# Reshaping a nanobody interface on a pyridoxamine 5'-phosphate oxidase family protein

The target is a pyridoxamine 5'-phosphate oxidase family protein, shown here as a sequence that may be one domain of it.

Target: MRRNEFEVNDKQASIALLNECDYGTLCLLDKTVPYGVPLNFACWEEGIVFHGAKEGKKMELIARNNAASFNAVSCYSYIPSYFSHTSAACPATQFFASVSMGGEIVIIDNAEQKASALNALMQKLQPEKRYETIDVQNPIYTKMVEKTAIFKLEPTWMTMKLKLGQQLSKEKKEDFIAQLEERGTPLDRITAQAMRATL

Starting nanobody, numbered sequentially along the chain: DVQLVESGGGVVQPGGSLRLSCVASGYIYKPSYTGWYRQAPGKEREKVAHIYSNGGTEYADSAKGRFTISRDESKNTVYLQMNSLRPEDTAAYYCRAFLVRVLADYWGQGTLVTVSS

Co-folded model of the target and the binder:
């Protein structure tokens, strides 16, 4: 991959992208082998939080080594090779944006903090609400909060990557935009509008 | 066509308060964050506060404890409540909305805040 032309150092944009991704992949160490698990997540108190069962492989790995990384991807359109007016396959590519981060996982044990994190996850999942706010004093939640494991990745680094043809000439960008609009899927319209922002 | 219109600026004495409003129209997609920026004469524009789509907020150090950003989704309005104003808060204040998925960046025209005795 080319050097810095695909990296974005904008914390606010990274948080915005994370808020709009439904799930990402948490990467843990299983001795010398990476172990990836897709998880729903939410931004919470300078990190990201996840919920899950108190036992299982994920918890065992975290207990042994709490170093982790995380990646969430927001897709843009696939760019077929013929958008470059060639029969060669080489120009075909997938446009996307992603956030990667790394740091350490901490287990959240305090019941009030667990409820706060669970509310952040629910606010992302179900922004229309239609449920009682999670509160440890409410008997319908007391056991659920106790039984749920909450883990937070506290990032020591975070990067956003953007692959959207931003290095292309104005003419080539306009040509791709026109072809995306002609193909016209909902994602193609989003991609074309994002490409216009780079002109 | 997205438009952001600020209001609520004015002249106030040190220690006073002002509430800025940013009314938005024309969004196709909900903004990823909305925020307030300010620019004093001869200085670079700087962040004051952001509110994200999930309700999370961020403040510049100069604003913490004195300013509060909030949102009324029914009115498509974002507010900046400014308390304990100081002469160094004198600036043009701008509303910004950012839509990360389409890389769209929208700015209002600004509203002037002057803090002087």
């Amino acid at each position: 991959m080319r050097r810095n032309e695909f990296e974005v150092n904008d914390k606010q944009a990274s948080i915005a992208l994370l808020n709009e991704c439904d799930y990402g992949t948490l990467c843990l160490l299983d001795k010398t082998v990476p172990y990836g698990v897709p998880l729903n997540f939410a931004c919470w108190e300078e990190g990201i939080v996840f919920h899950g069962a108190k036992e299982g492989k994920k918890m065992e790995l975290i207990a042994r080594n709490n170093a982790a990384s995380f990646n969430a991807v927001s897709c843009y359109s696939y760019i077929p090779s013929y958008f470059s007016h060639t029969s060669a396959a080489c120009p075909a590519t997938q446009f996307f944006a992603s956030v990667s981060m790394g740091g350490e996982i901490v287990i959240i044990d305090n019941a009030e903090q667990k409820a706060s994190a669970l509310n952040a996850l629910m606010q992302k999942l179900q922004p229309e609400k239609r449920y009682e706010t999670i509160d440890v004093q409410n008997p319908i939640y007391t056991k659920m909060v106790e039984k749920t494991a909450i883990f937070k990745l506290e990032p020591t680094w975070m990067t956003m990557k953007l692959k959207l043809g931003q290095q292309l000439s104005k003419e080539k960008k306009e040509d791709f935009i026109a072809q995306l609009e002609e193909r016209g899927t909902p994602l193609d319209r989003i991609t074309a509008q994002a490409m216009r922002a780079t002109l | 066509d997205v438009q952001l219109v600020e209001s609520g600026g004015g002249v106030v004495q040190p220690g006073g308060s002002l509430r800025l409003s940013c009314v938005a129209s024309g969004y196709i997609y909900k903004p990823s964050y909305t925020g307030w920026y300010r620019q004093a004469p001869g200085k670079e524009r700087e962040k004051v506060a952001h509110i994200y789509s999930n309700g999370g907020t961020e403040y510049a150090d100069s604003a913490k404890g004195r300013f509060t950003i909030s949102r009324d989704e029914s009115k498509n309005t974002v507010y900046l409540q400014m308390n304990s104003l100081r002469p160094e808060d004198t600036a043009a204040y701008y509303c910004r909305a950012f839509l990360v998925r389409v890389l769209a960046d929208y700015w209002g025209q600004g509203t002037l805040v002057t803090v002087s005795s």

The structures and binding effects described here are all computed predictions, not measurements.

## R101G and Y106L

Both replacements fall in CDR3. In the parent, the side chain of R101 hydrogen-bonds to the target's S74 and to the backbone of C75, and it packs against I190, while the residue's own backbone bonds to Y76. Y106 has no steady contact with the target. R101G removes a long, charged side chain; Y106L exchanges an aromatic ring for an aliphatic group.

Scored computationally, the double mutant is strongly detrimental to predicted binding, and the parent stands. Neither new residue can be placed reliably, so there are no new contacts to read. A likely reason is that glycine has no side chain with which to replace arginine's polar contacts.

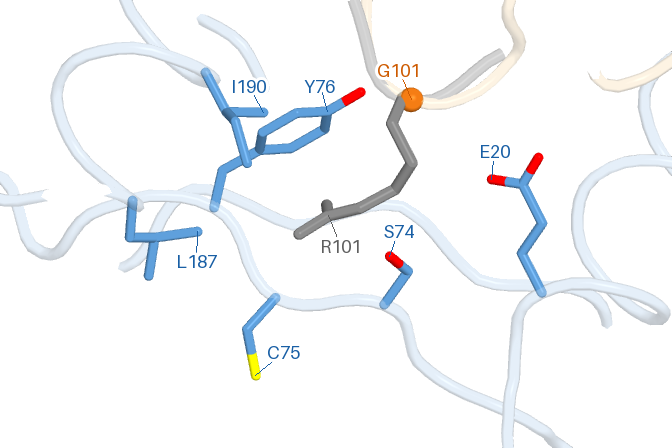
R101G, with the old side chain in gray, the new residue in orange and target residues including S74, C75, Y76 and I190 in blue. Throughout, dashed lines are the polar contacts of just the one model drawn; some don't hold up in repeat predictions, and the text doesn't count them.

## Y52L and L103M

Y52, in CDR2, packs on the target's I15. L103, in CDR3, packs on A194. Y52L replaces an aromatic ring with a smaller aliphatic side chain, and L103M replaces a branched hydrophobic side chain with a flexible one.

Once both replacements are adopted, the binder is predicted to hold the target much more loosely. The parent is kept. The model gives no dependable position for either new side chain. Losing the broad aromatic surface at 52 may contribute, but the pair cannot be separated.

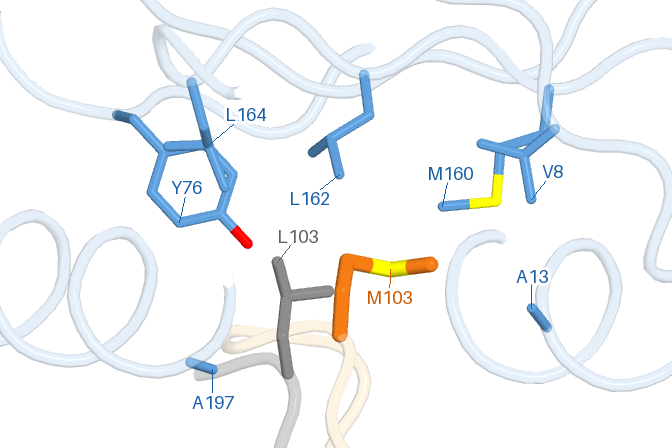
L103M, drawn with target residues A13, Y76, L162, L164 and A197.

## Y29R and N54D

Y29, in CDR1, lies only at the edge of I190 and Q193. N54, in CDR2, hydrogen-bonds to the target's N19 and packs against it. Y29R brings a positive charge in place of an aromatic ring; N54D turns a neutral amide into a negatively charged carboxylate.

In silico, the mutant's affinity declines plainly relative to the parent, which therefore remains. The contacts of R29 and D54 are unresolved. Both replacements introduce charge where neutral residues served before, which may be unfavorable, though nothing shows which matters more.

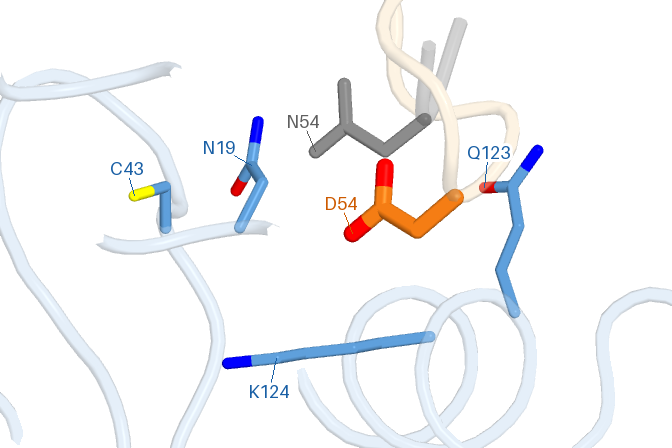
N54D, drawn with target residues N19, C43, Q123 and K124.

## F98V and L103E

Both positions are in CDR3. F98 makes only a marginal contact with the target's A13, and L103 packs on A194. F98V replaces a ring with a small aliphatic side chain, while L103E puts a negative charge in place of a hydrophobic group.

The mutant is predicted to engage the target far less strongly than the parent does, so the parent is unchanged. Neither V98 nor E103 has a trustworthy modelled position. The probable difficulty at 103 is a charged group where leucine met the nonpolar A194; the share due to F98V is unknown.

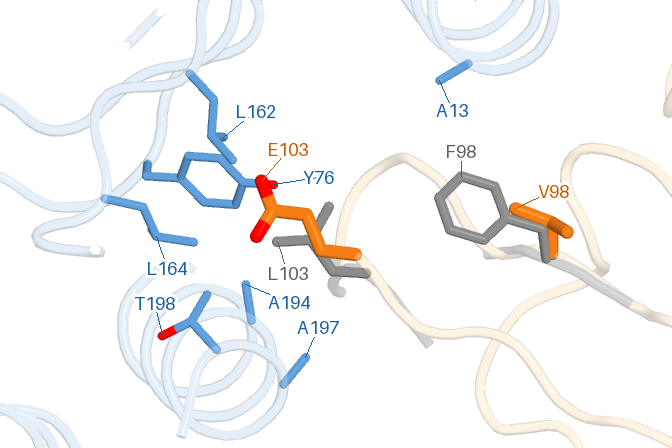
L103E and F98V, laid onto the parent's pose, with target residues A13, Y76, L162, L164 and A194 among those drawn.

## S32L and Y52D

S32, in CDR1, packs on the target's A16 and hydrogen-bonds to E20. Y52, in CDR2, packs on I15. S32L exchanges a small polar residue for a larger hydrophobic one, and Y52D exchanges an aromatic residue for an acidic one.

Scored computationally, this pair is severely detrimental, and the parent carries on. The new contacts cannot be read with confidence. The chemistry suggests two possible costs: leucine cannot supply serine's hydrogen bond to E20, and aspartate is a poor substitute for a ring against I15.

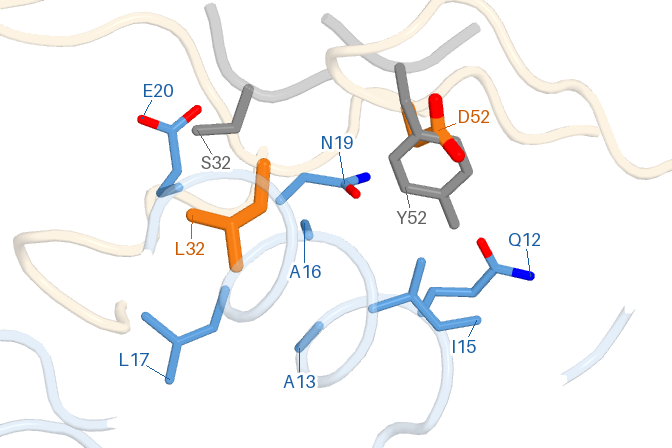
S32L and Y52D, with target residues Q12, I15, A16, N19 and E20 among those drawn.

## Y52H and L103Y

Here Y52, which packs on the target's I15, becomes histidine, a smaller and more polar aromatic residue. L103, which packs on A194, becomes tyrosine, which is bulkier and carries a hydroxyl.

Once the pair is adopted, the binder is predicted to hold the target far more loosely, so the parent is retained. No reliable contacts emerge for H52 or Y103. Tyrosine's size and polarity may suit the leucine site poorly, but the change at 52 could be equally responsible.

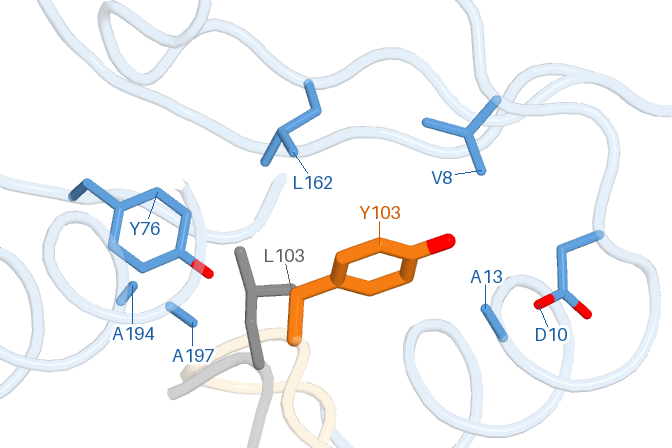
L103Y, laid onto the parent's pose, with target residues D10, A13, Y76, L162 and A194 among those drawn.

## R101A and Y106Q

R101 still bonds through its side chain to the target's S74 and the backbone of C75, bonds through its backbone to Y76, and packs on I190. Y106 still has no steady partner. R101A cuts the side chain to a methyl group; Y106Q swaps a ring for an amide.

In silico, the mutant's affinity falls far below the parent's, and the parent holds its place. The model leaves both replacements without a settled position. Alanine lacks arginine's charge and reach, which probably costs the side-chain contacts, although Y106Q is a confounding change.

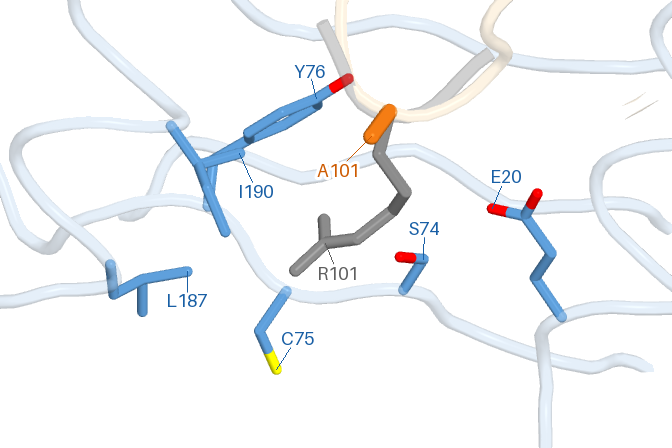
R101A, laid onto the parent's pose, with target residues S74, C75, Y76 and I190 among those drawn.

## N54G and V100T

N54, in CDR2, hydrogen-bonds to and packs on the target's N19. V100, in CDR3, packs on A16 and L17. N54G removes a side chain altogether, while V100T keeps a similar size but adds a hydroxyl.

The mutant is predicted to engage the target far less strongly than the parent does; the parent remains in use. The new residues' contacts are not defined. Glycine cannot reproduce asparagine's side-chain interactions, and threonine is more polar than valine beside A16 and L17, so either change could plausibly hurt.

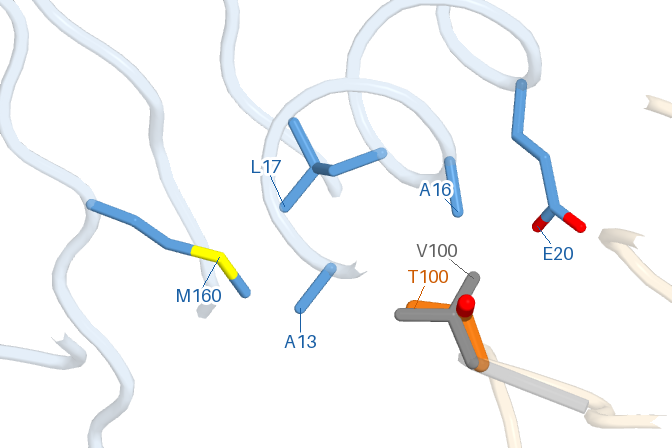
V100T, drawn with target residues A13, A16, L17, E20 and M160.

## I28T and F98L

I28, in CDR1, has no steady contact with the target. F98, in CDR3, makes only marginal contact with A13. I28T makes a hydrophobic position polar, and F98L replaces an aromatic ring with a compact aliphatic side chain.

Scored computationally, the pair is beneficial, and this mutant becomes the parent. L98 now packs on A13, while T28 only grazes Q193. The whole pose shifts: Y29 packs on I190 and the framework residue K47 packs on and hydrogen-bonds to Q12, but S32 no longer packs on A16. Leucine may suit A13 better than phenylalanine, though the shift prevents a clean assignment of credit.

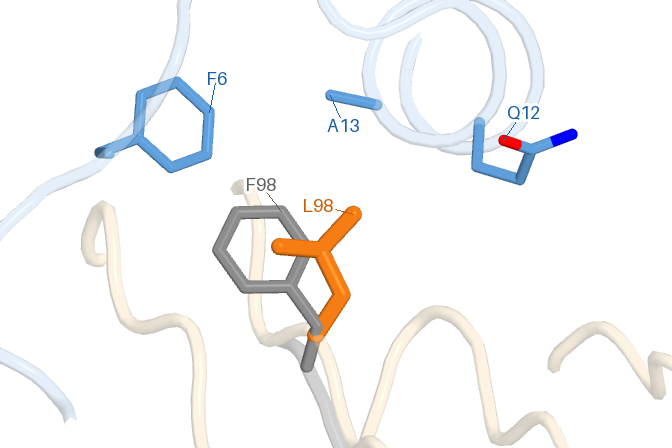
F98L, drawn with target residues F6, Q12 and A13.

## L103A and Y106F

In the new parent, L103 packs on the target's L162, L164 and A194, and Y106 packs on M1. L103A shortens a hydrophobic side chain; Y106F removes a hydroxyl but keeps the ring.

Once these replacements are adopted, the binder is predicted to hold the target much more loosely, and the parent does not change. No dependable contacts are available for A103 or F106. Alanine probably offers too little hydrophobic surface to L162, L164 and A194, but Y106F is not tested alone.

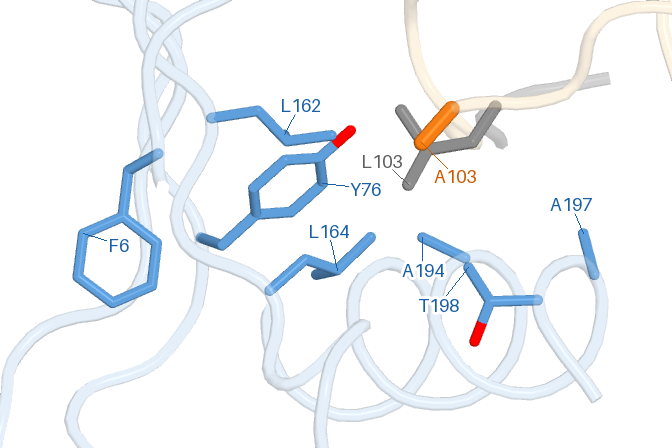
L103A, with target residues F6, Y76, L162, L164 and A194 among those drawn.

## T28G and G56S

T28, in CDR1, only grazes the target's Q193, and G56, in CDR2, lies at the margin of Q123. T28G removes a polar side chain; G56S adds a small one.

In silico, the mutant's affinity improves on the parent's, and both replacements are carried forward. G28 makes no steady contact, while S56 lies lightly against N19 and Q123. Elsewhere, L98 gains packing on Q12 and the backbones of D105 and the target's N4 form a hydrogen bond, but Y29 loses its packing on I190. Serine's added polarity may suit N19 and Q123, yet these faint contacts do not fully explain the gain.

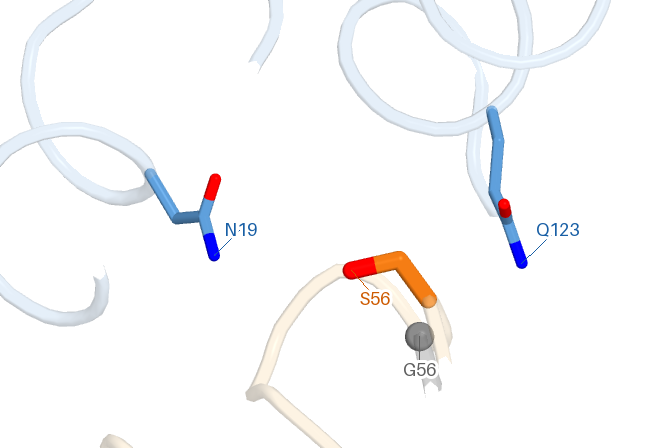
G56S, drawn with target residues N19 and Q123.

## Y33H and Y52W

Y33, in CDR1, packs on the target's Q12, and Y52, in CDR2, packs on I15 and A16. Y33H introduces a smaller, more polar ring, while Y52W introduces a larger one.

The mutant is predicted to engage the target far less strongly than the parent does, so neither replacement is kept. W52 does pack on Q12, I15 and A16, but H33 retains only a slight contact with Q12. Y29 packs on I190 and R96 hydrogen-bonds to Q12, whereas R96 loses its salt bridge with D10, H50 its packing on Q12 and N54 its packing on N19. The lost charge pairing is one plausible cost.

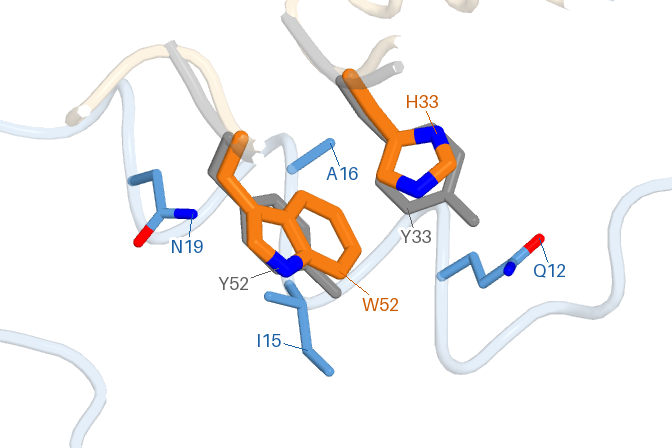
Y52W and Y33H, drawn with target residues Q12, I15, A16 and N19.

## Y52W and V102I

Y52 again packs on the target's I15 and A16, and V102, in CDR3, packs on I190 and Q193. Y52W enlarges the aromatic surface; V102I lengthens an aliphatic side chain.

Scored computationally, this combination is beneficial and supplies the next parent. The side chain of W52 hydrogen-bonds to the backbone of Q12 and packs on Q12, I15 and A16. I102 keeps Q193 but not I190; V100 gains F6, and N54 loses its packing on N19. Tryptophan's larger ring system likely helps at 52. Its earlier failure alongside Y33H casts suspicion on that histidine, without proving it responsible.

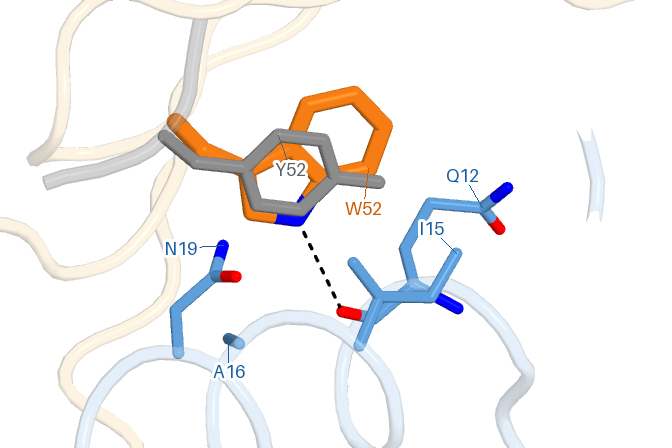
Y52W, drawn with target residues Q12, I15, A16 and N19.

## Y33F and L99V

Y33 packs on the target's Q12, while L99, in CDR3, has no steady target contact. Y33F removes only the hydroxyl; L99V trims an aliphatic side chain.

Once both are adopted, the binder is predicted to hold the target more tightly, and the mutant becomes the parent. F33 still packs on Q12, and V99 remains without a steady partner. Y29 now packs on I190 and hydrogen-bonds to Q193, and H50 hydrogen-bonds to Q12. In exchange, W52 loses its bond to the backbone of Q12, L98 its packing on Q12 and V100 its packing on F6. The ring at 33 appears sufficient without its hydroxyl, but the source of the gain is unclear.

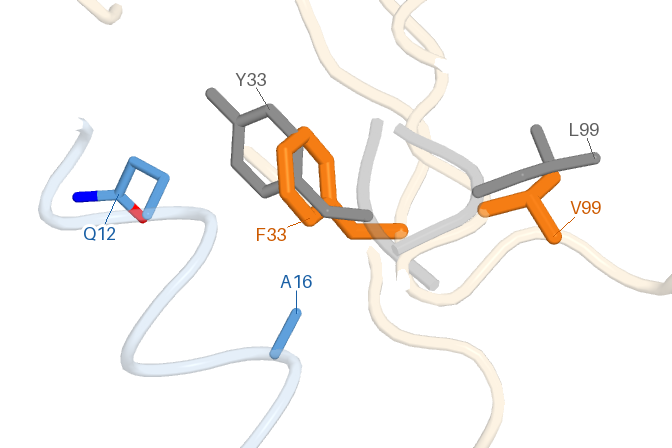
Y33F and L99V, drawn with target residues Q12 and A16.

## L98F and R101M

L98 packs on the target's F6 and A13. R101 packs on I190 and bonds to Y76 through its backbone. L98F restores an aromatic ring, while R101M replaces a charged side chain with an uncharged, flexible one.

In silico, the mutant's affinity declines plainly relative to the parent, which is retained. F98 packs on A13 and A16 but no longer on F6. M101 preserves the backbone bond and packs on S74 and Y76, but loses I190. V100 gains E20, while S32 loses its hydrogen bond to E20 and L103 loses F6 and L162. Reduced hydrophobic packing around L103 may explain part of the decline.

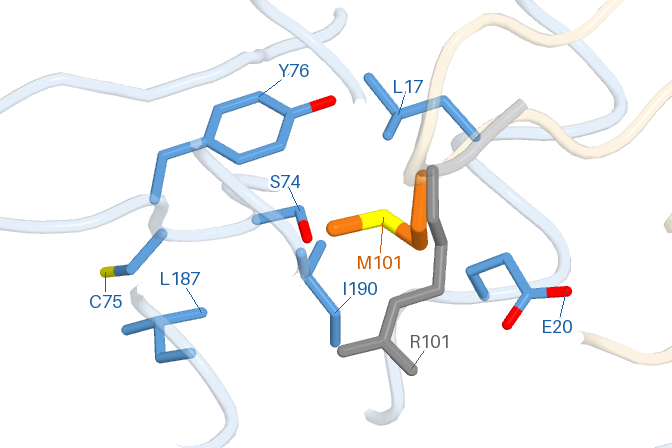
R101M, with target residues E20, S74, C75, Y76 and I190 among those drawn.

## L98D and R101Y

The same two positions change again, from the same contacts: L98 on the target's F6 and A13, and R101 on I190 and, through its backbone, Y76. L98D places an acidic group at a hydrophobic site; R101Y exchanges a positive charge for an aromatic ring.

The mutant is predicted to engage the target far less strongly than the parent does, and the parent is not replaced. Neither new residue settles into a reliable position. A negative charge is probably unwelcome beside F6 and A13, though R101Y may also contribute.

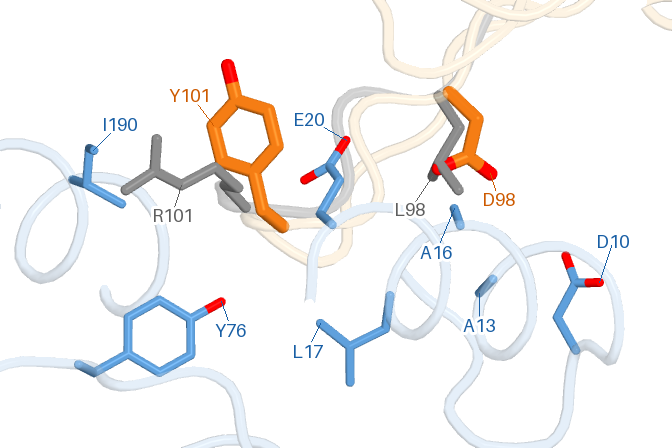
R101Y and L98D, laid onto the parent's pose, with target residues D10, A13, E20, Y76 and I190 among those drawn.

## The design that emerges

The overall best is the Y33F and L99V mutant, which also carries I28G, Y52W, G56S, F98L and V102I relative to the start. Its predicted binding is far better than the starting nanobody's, though its modelled interface is only moderately certain.

Final nanobody: DVQLVESGGGVVQPGGSLRLSCVASGYGYKPSFTGWYRQAPGKEREKVAHIWSNGSTEYADSAKGRFTISRDESKNTVYLQMNSLRPEDTAAYYCRALVVRILADYWGQGTLVTVSS

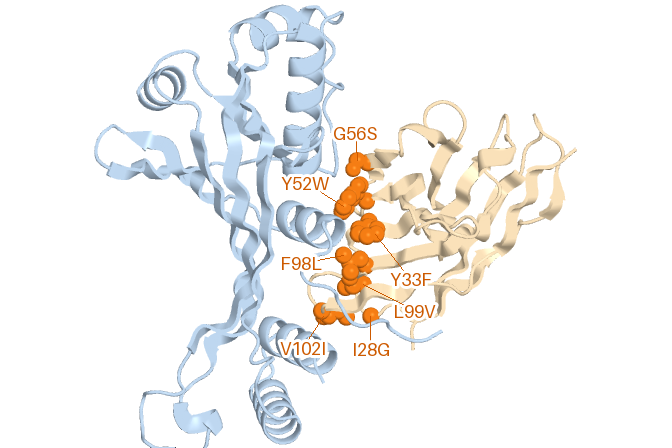
The whole final complex, with the target in pale blue, the binder in pale orange and the side chains that differ from the start as orange spheres.

## What this target wants from a binder

The predictions favor hydrophobic CDR3 residues against the target's nonpolar patches. Leucine at 103 packs on F6, L162, L164 and A194; methionine, glutamate, tyrosine and alanine all appear in losing pairs. Leucine at 98 suits F6 and A13, while valine, aspartate and a return to phenylalanine fare worse in combination. Valine at 100 and isoleucine at 102 extend this surface, and polar threonine at 100 is best avoided.

Position 52 favors a large aromatic side chain over I15 and A16, with tryptophan the preferred choice, although it also appears in one losing pair. At 33, phenylalanine keeps the packing on Q12; histidine is doubtful.

Polar contacts need care. Keep arginine at 101: glycine, alanine, methionine and tyrosine all accompany losses. Serine at 32 can bond to E20, and R96 pairs with D10. Asparagine at 54 is safer than aspartate or glycine, and tyrosine at 29 safer than arginine. D105 places a like charge near D10, a possible weakness left untested.

Nearly every lesson comes from paired replacements, so these are preferences rather than isolated effects. The benefits at 28, 56 and 99 are especially hard to assign, and the role of position 106 remains unresolved.